The target is the bacterial thiamine biosynthesis protein ThiS.

Target sequence: MQVNGQDHTHQEGLTLFGLLNQFGIAKERVAVMVNDQIYPAGQLEDVVLQPDDVIEIVKAMQGG

Starting antibody Fv, numbered sequentially along each chain: VH: EVQLQQSGAELVKPGASVKLSCKASGYTFTSYYMYWVKQRPGQGPEWIGEIDPKTGDTKFNEKFKSKATLTVDKSSSTAYIQLSSLTSEDSAVYYCSSFGLTGLRFDMSNYWGQGTTLTVSS VL: DVVMTQTPKFLLVSAGDRVTITCKASQSVARLVAWYQQKPGQSPKLLIYYAKYRQTGVPDRFTGSGYGTDFTFTISAVQAEDLAVYFCQQDNFFTSTFGGGTKLEIK

Backbone model:
Amino acid sequence: MQVNGQDHTHQEGLTLFGLLNQFGIAKERVAVMVNDQIYPAGQLEDVVLQPDDVIEIVKAMQGG
Amino acid sequence: EVQLQQSGAELVKPGASVKLSCKASGYTFTSYYMYWVKQRPGQGPEWIGEIDPKTGDTKFNEKFKSKATLTVDKSSSTAYIQLSSLTSEDSAVYYCSSFGLTGLRFDMSNYWGQGTTLTVSS
Amino acid sequence: DVVMTQTPKFLLVSAGDRVTITCKASQSVARLVAWYQQKPGQSPKLLIYYAKYRQTGVPDRFTGSGYGTDFTFTISAVQAEDLAVYFCQQDNFFTSTFGGGTKLEIK
Repeated sequence: MQVNGQDHTHQEGLTLFGLLNQFGIAKERVAVMVNDQIYPAGQLEDVVLQPDDVIEIVKAMQGG
Repeated sequence: EVQLQQSGAELVKPGASVKLSCKASGYTFTSYYMYWVKQRPGQGPEWIGEIDPKTGDTKFNEKFKSKATLTVDKSSSTAYIQLSSLTSEDSAVYYCSSFGLTGLRFDMSNYWGQGTTLTVSS
Repeated sequence: DVVMTQTPKFLLVSAGDRVTITCKASQSVARLVAWYQQKPGQSPKLLIYYAKYRQTGVPDRFTGSGYGTDFTFTISAVQAEDLAVYFCQQDNFFTSTFGGGTKLEIK
């Protein structure tokens, strides 16, 4: 799978929150796109990731 | 109105340290990552690093990891960069910049301070 | 480290011309590229984020495109007030890198 344009090793059963934990990322501080599915900051859902998933993790702002 | 107000110009001698400030107003300080950027005349900007104002967690460009220290004071909504062991190569304009994506619409918010000129001169 | 190679370094054009600026990343950064305008004596201003999205208040003549390593920024009909230096930036969440800049002058 790819994370922000880089290859990343997939492990069976890896979830989005599991991936964020591997990077030390607080899920409240990011928005994520998994393929064409957008998860806004504060609305992340813990989904199971697939080996061919394309994931984009971006810095998020709480609304102003 | 969102504002990032940076401290005034500094003239310092080689080998010294300096601490520059960036005071945020008009938004929730702990909701945005704070970046620091170095820009020398005639050169492109360089990302120094970032700090998460809520946690104090930092990331650095490897080039600046031993040069720069990033801190925040949440009570005053102020970010700081300390630059150590100054040389003429550190003479530049230093910007703070806050970045964030709103969670509701995937919209980017980006604010910049006015910049602080640092001159390192013998 | 991701290197952003920006070309050209300098453009002299007439009002109404189409301007194209490119950035090439040394490795894939997906769509995580922004474009900034810096007018003389001013701080940078965000124009384009995530390769193609225009920031609020940015005129339609400014567009961006690209994915992976090759990114393009275009001004469809340059105006006198577009005199500035333009920068690309990648931000892959772990590090950030700017391009060297393009100085745009209008005759």

Every structure and binding outcome here is a computed prediction, and none has been measured.

Is aspartate in place of heavy-chain Ser31 a gain or a loss for predicted binding, in your view?

Result: Seemingly neither. Serine only grazes target Met61 and Gln62, while aspartate rests against Met61. Elsewhere, heavy-chain Phe106 loses contact with target Met33, so the changes may cancel. The starting design remains the template, the best design so far, from which each candidate is built.

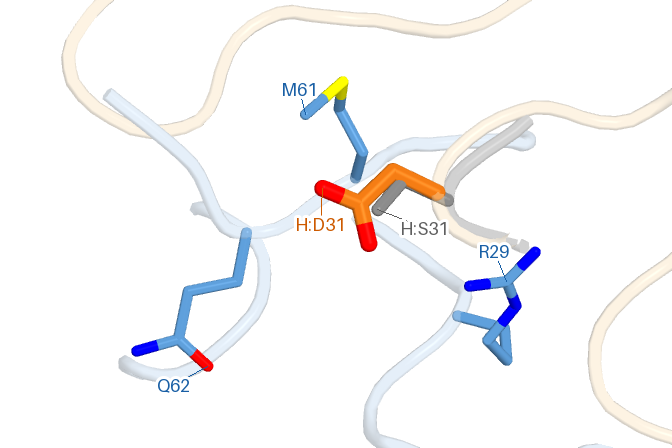
Aspartate in place of heavy-chain Ser31, with the old side chain gray, the new one orange, and target Arg29, Met61 and Gln62 blue. Dashes in these pictures mark polar contacts in a single prediction; the discussion ignores those that don't recur across predictions.

How is the computed favourability of binding affected by tryptophan in place of heavy-chain Tyr33?

Result: It goes up. Tyrosine lies against target Lys59 and hydrogen bonds to the backbone of target Arg29. Tryptophan gives up that bond but keeps the lysine contact, and its broader ring may cover the lysine's hydrocarbon stem better. This candidate becomes the template.

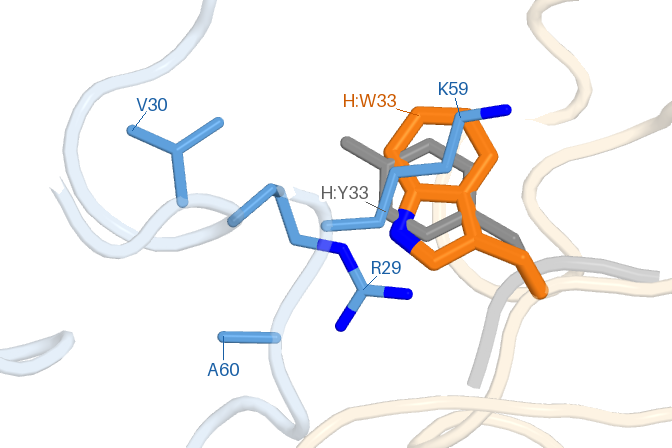
Tryptophan in place of heavy-chain Tyr33, with target Arg29, Val30, Lys59 and Ala60.

Does modelled binding get worse or better with leucine in place of heavy-chain Asp52?

Result: Worse, most likely. Leucine touches target Arg29 but cannot replace aspartate's salt bridge to it. The arginine also loses its hydrogen bond to the heavy-chain Thr30 backbone and now lies near the similarly positive heavy-chain Lys54. A negative charge seems useful here, and Asp52 stays.

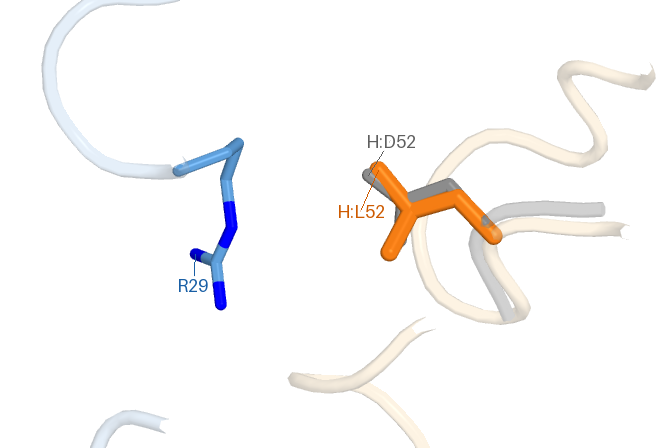
Leucine in place of heavy-chain Asp52, with target Arg29.

Is predicted affinity lower or higher with aspartate in place of heavy-chain Thr102 and tyrosine in place of light-chain Phe93?

Result: Higher. Aspartate sits against target Met61, as threonine does. Tyrosine keeps the ring's contacts with target Ile25, Val30 and Lys59, drops those with Ile57 and Val58, and adds a hydrogen bond from its own backbone to Lys59. Heavy-chain Trp33 also meets target Arg29. Neither substitution can take the credit alone, and both enter the template.

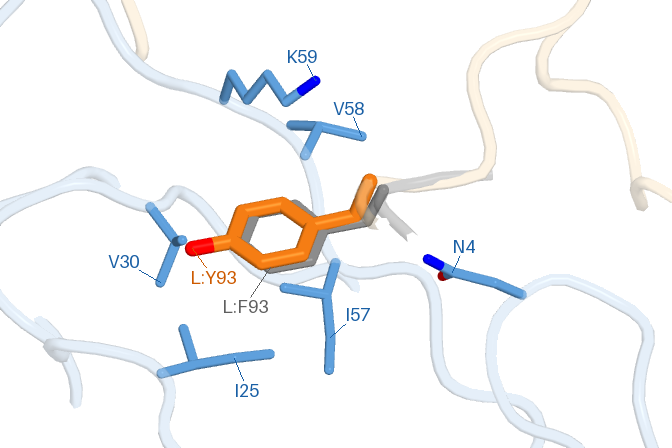
Tyrosine in place of light-chain Phe93, with target Ile25, Val30, Ile57, Val58 and Lys59.

Would you expect weaker or stronger binding with aspartate in place of heavy-chain Ser31 and lysine in place of heavy-chain Leu104?

Result: Much weaker, the prediction says. Aspartate trades serine's glancing contacts for a hydrogen bond between its backbone and that of target Gln62. Lysine bonds to the backbone of target Gly64, but leucine's contact with target Pro40 is gone. The new polar contacts apparently fail to compensate, and neither substitution is kept.

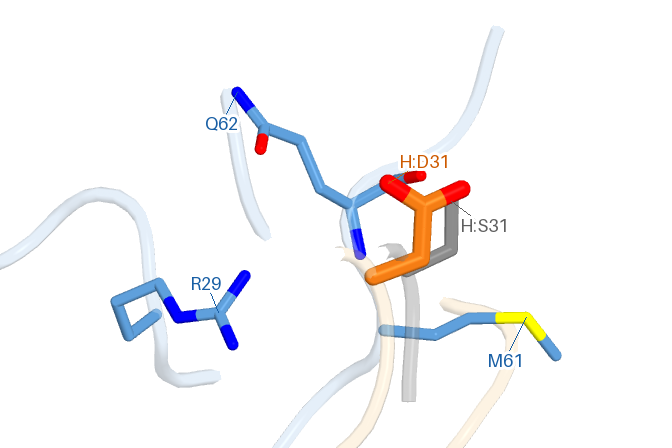
Aspartate in place of heavy-chain Ser31, with target Arg29, Met61 and Gln62.

Taken alone, is lysine in place of heavy-chain Leu104 a gain or a loss for predicted binding?

Result: Seemingly a loss. Both side chains reach target Pro40, but its nonpolar ring probably prefers leucine to a charged neighbour. Heavy-chain Phe106 gains contact with target Met33, while heavy-chain Lys59 comes near the target's own Lys59, a possible repulsion. The setback is milder than with the pair, suggesting that heavy-chain Asp31 adds harm in that combination. Leucine stays.

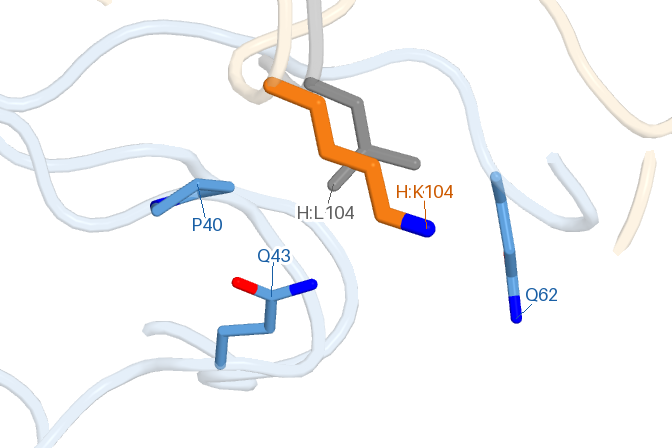
Lysine in place of heavy-chain Leu104, with target Pro40, Gln43 and Gln62.

What happens to the computed favourability of binding with phenylalanine in place of heavy-chain Gly103?

Result: It goes down. Glycine merely brushes target Pro40, whereas the ring spreads across target Ala31, Ile38, Pro40 and Val58. Light-chain Phe94 also reaches target Ile25, but light-chain Tyr93 loses its backbone bond to target Lys59. The bulk may disturb the fit more than the added contact helps, so the template keeps glycine.

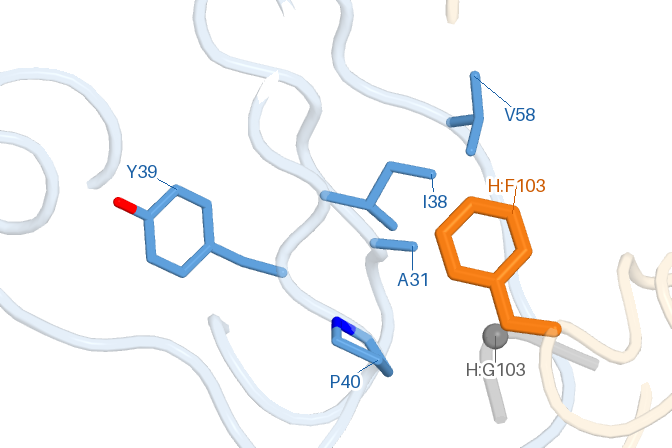
Phenylalanine in place of heavy-chain Gly103, with target Ala31, Ile38, Tyr39, Pro40 and Val58.

Can you tell whether modelled binding gets worse or better with leucine in place of light-chain Phe94?

Result: Far worse, most likely. Phenylalanine meets target Phe23 ring to ring, while the smaller leucine finds no lasting partner. The backbone bond from light-chain Tyr93 to target Lys59 also disappears. Being hydrophobic seems insufficient here without the reach or shape of the ring, and the candidate is dropped.

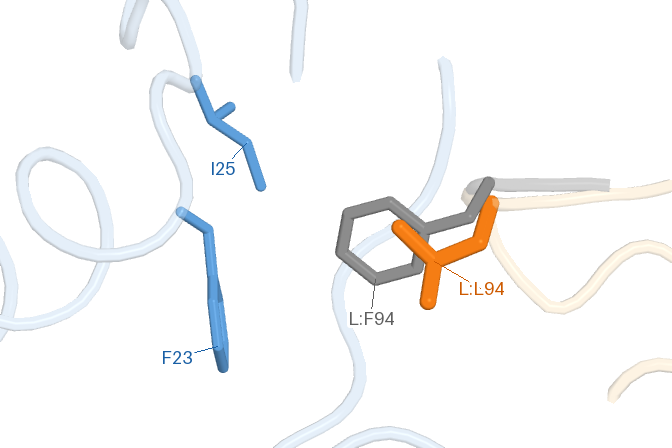
Leucine in place of light-chain Phe94, with target Phe23 and Ile25.

Is predicted affinity lower or higher with leucine in place of heavy-chain Tyr32?

Result: Essentially the same. Either side chain rests on target Met61, and heavy-chain Phe106 picks up target Met33. The flexible Met61 side chain plausibly accepts aliphatic and aromatic surfaces alike. The template is unchanged.

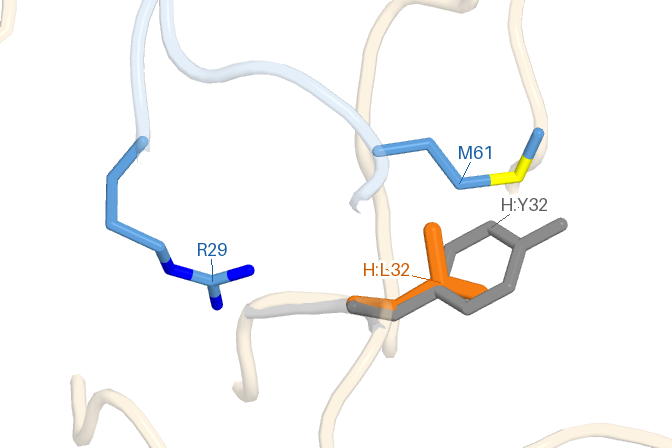
Leucine in place of heavy-chain Tyr32, with target Arg29 and Met61.

Would serine in place of light-chain Lys52 be expected to weaken binding or strengthen it?

Result: Stronger binding is predicted. Neither residue has a stable contact with the target, so local contacts do not explain this. Elsewhere, heavy-chain Trp33 bonds to the target Arg29 backbone, heavy-chain Gly103 and target Gly64 form a backbone hydrogen bond, and heavy-chain Phe106 meets target Met33. Light-chain Arg31 and Tyr50 lose packing against target Glu56 and Val58, respectively. The benefit may be indirect, and serine joins the template.

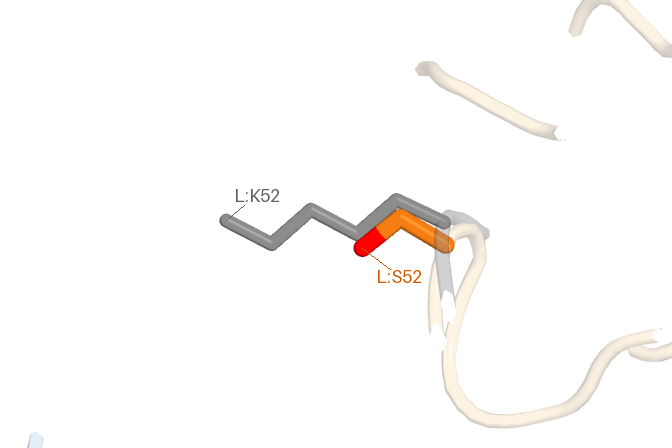
Serine in place of light-chain Lys52, with no target residue near enough to be drawn.

Would you call phenylalanine in place of heavy-chain Tyr32 a gain or a loss for predicted binding?

Result: Seemingly a wash. The ring stays against target Met61 without its hydroxyl. Together with the leucine candidate, this suggests that nonpolar surface is what this position contributes. The template retains tyrosine.

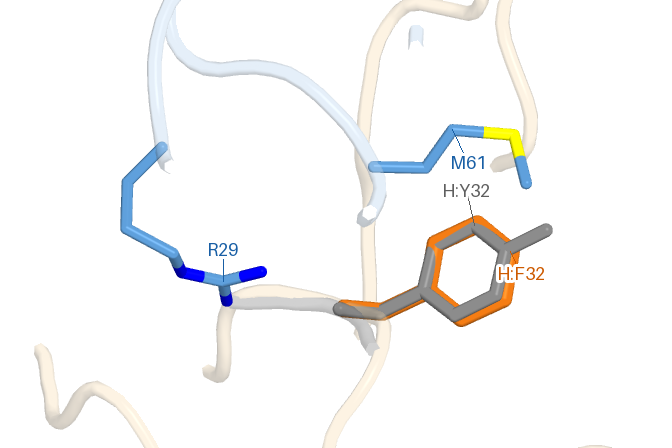
Phenylalanine in place of heavy-chain Tyr32, with target Arg29 and Met61.

How does the computed favourability of binding respond to isoleucine in place of heavy-chain Gly103?

Result: It goes down sharply. Isoleucine contacts target Pro40 but forfeits glycine's backbone bond with target Gly64. Heavy-chain Ser31 and Trp33 lose hydrogen bonds to target Arg29, and heavy-chain Glu50 loses packing against target Lys59. As with phenylalanine, the loop appears to need glycine's small size or backbone freedom, and glycine stays.

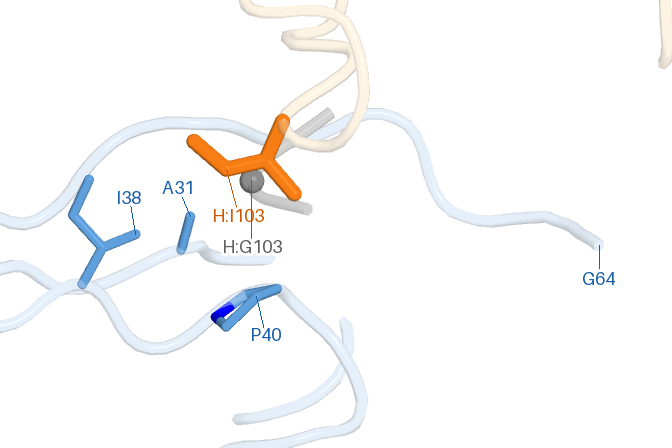
Isoleucine in place of heavy-chain Gly103, with target Ala31, Ile38, Pro40 and Gly64.

Does valine in place of light-chain Asp91 make modelled binding worse or better?

Result: Far worse, most likely. Aspartate lies against target Lys59 in a salt bridge, whereas valine holds no consistent contact, probably leaving the lysine's charge less well balanced. Backbone sites on target Arg29, Ala60 and Gly64 also lose heavy-chain hydrogen bonds. New bonds from light-chain Asn92 to target Asn4 and Lys59 do not rescue the candidate, which is set aside.

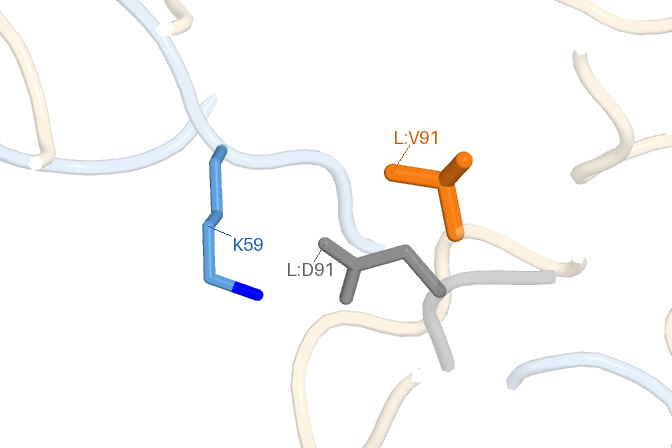
Valine in place of light-chain Asp91, with target Lys59.

Is predicted affinity lower or higher with threonine in place of light-chain Ala30?

Result: Much lower. Alanine nestles against target Asn4 and Glu56. Threonine adds a hydrogen bond to Glu56 but leaves Asn4. Despite some new bonds elsewhere, heavy-chain Trp33 and Gly103 lose their bonds to target Arg29 and Gly64, respectively. A branched side chain in a snug spot may shift the whole interface, and alanine is retained.

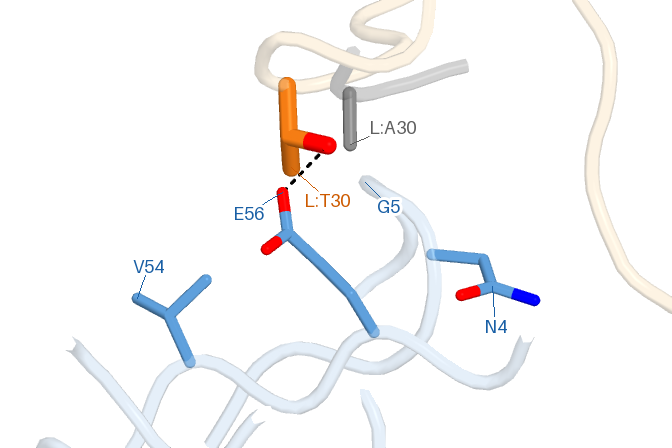
Threonine in place of light-chain Ala30, with target Asn4, Gly5, Val54 and Glu56.

Would you expect weaker or stronger binding with lysine in place of heavy-chain Leu104 and serine in place of light-chain Ala30?

Result: Weaker, by prediction. Serine preserves alanine's contacts with target Asn4 and Glu56 and adds a hydrogen bond to the latter, while lysine still touches target Pro40. Heavy-chain Gly103 loses its bond to target Gly64. The lysine is unfavourable alone in an earlier template, so serine's share is unclear. Neither is carried forward.

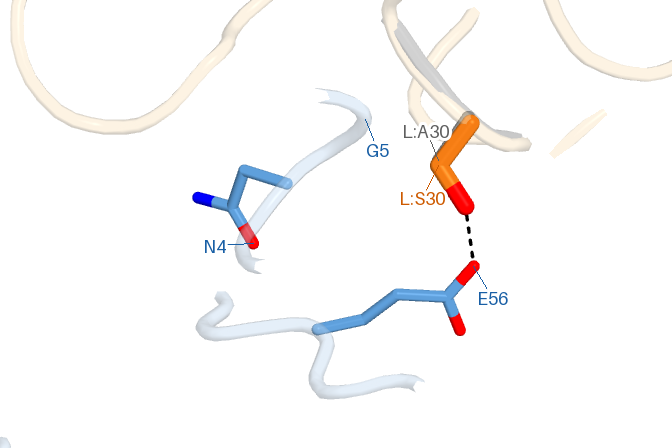
Serine in place of light-chain Ala30, with target Asn4, Gly5 and Glu56.

Is asparagine in place of both heavy-chain Asp102 and heavy-chain Leu104 a gain or a loss for predicted binding?

Result: Seemingly a loss. Heavy-chain Asn102 still rests on target Met61, but heavy-chain Asn104 lets go of target Pro40, and the glycine between them loses its bond to target Gly64. New heavy-chain contacts with target Ala60 and Gln62 apparently fall short. Blame cannot be divided from this candidate alone, and the template stands.

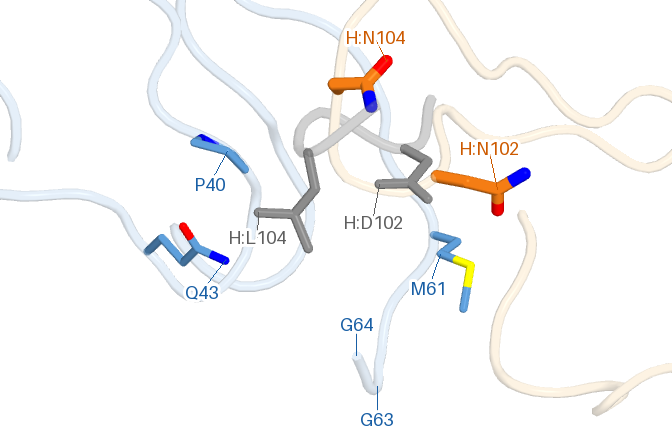
Asparagine in place of heavy-chain Leu104 and Asp102, with target Pro40, Gln43, Met61, Gly63 and Gly64.

How is the computed favourability of binding affected by asparagine in place of heavy-chain Asp102 alone?

Result: It goes down steeply. Contact with target Met61 persists, so the local packing offers no explanation. Heavy-chain Trp33 loses its bond to target Arg29, and heavy-chain Glu50 and Asp52 lose packing against target Lys59 and Arg29, although new hydrogen bonds reach target Lys59 and Gln62. The negative charge may help position the loop. Why the double substitution fares less badly is unclear, and aspartate stays.

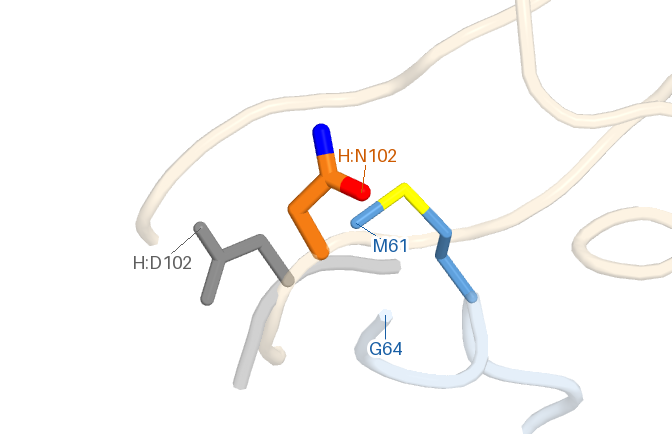
Asparagine in place of heavy-chain Asp102, with target Met61 and Gly64.

The best design overall has tryptophan in place of heavy-chain Tyr33, aspartate in place of heavy-chain Thr102, tyrosine in place of light-chain Phe93 and serine in place of light-chain Lys52. It is predicted to bind far better than the starting antibody, and its interface is modelled with confidence.

Final sequence: VH: EVQLQQSGAELVKPGASVKLSCKASGYTFTSYWMYWVKQRPGQGPEWIGEIDPKTGDTKFNEKFKSKATLTVDKSSSTAYIQLSSLTSEDSAVYYCSSFGLDGLRFDMSNYWGQGTTLTVSS VL: DVVMTQTPKFLLVSAGDRVTITCKASQSVARLVAWYQQKPGQSPKLLIYYASYRQTGVPDRFTGSGYGTDFTFTISAVQAEDLAVYFCQQDNYFTSTFGGGTKLEIK

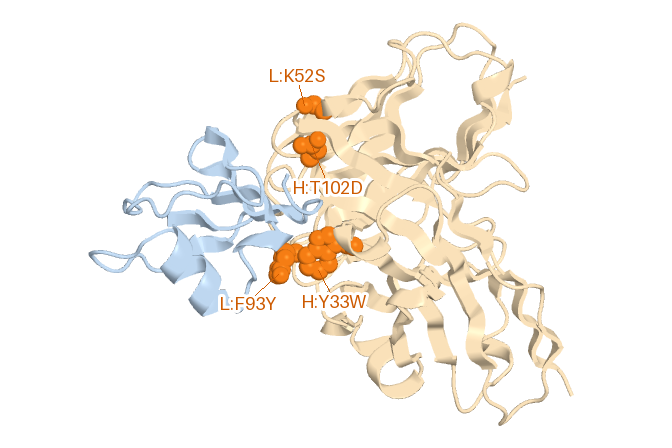
The final complex, with the target pale blue, the binder pale orange and the side chains that differ from the start as orange spheres.

Against ThiS, the predictions favour acidic partners for the target's positive side chains: light-chain Asp91 and heavy-chain Glu50 for target Lys59, and heavy-chain Asp52 for target Arg29. A broad ring at heavy-chain position 33 lies against both target residues. Light-chain Arg31 forms salt bridges with target Asp36 and Glu56, though it, like heavy-chain Glu50, goes untested.

Around these charges, the predictions favour an aromatic ring at light-chain position 94 for target Phe23 and leucine at heavy-chain position 104 for target Pro40. Tyrosine, phenylalanine and leucine serve about equally at heavy-chain position 32, beside target Met61. Heavy-chain Asp102 and light-chain Tyr93 are favoured as a pair, and light-chain Ser52 helps without direct contact. Small residues suit heavy-chain position 103, where glycine bonds to target Gly64, and light-chain position 30, where alanine fits against target Asn4 and Glu56.

The predictions argue against neutralising heavy-chain Asp52, heavy-chain Asp102 or light-chain Asp91, making heavy-chain Leu104 polar, or shrinking light-chain Phe94. They also discourage adding bulk at the two small positions, even when it brings a new contact.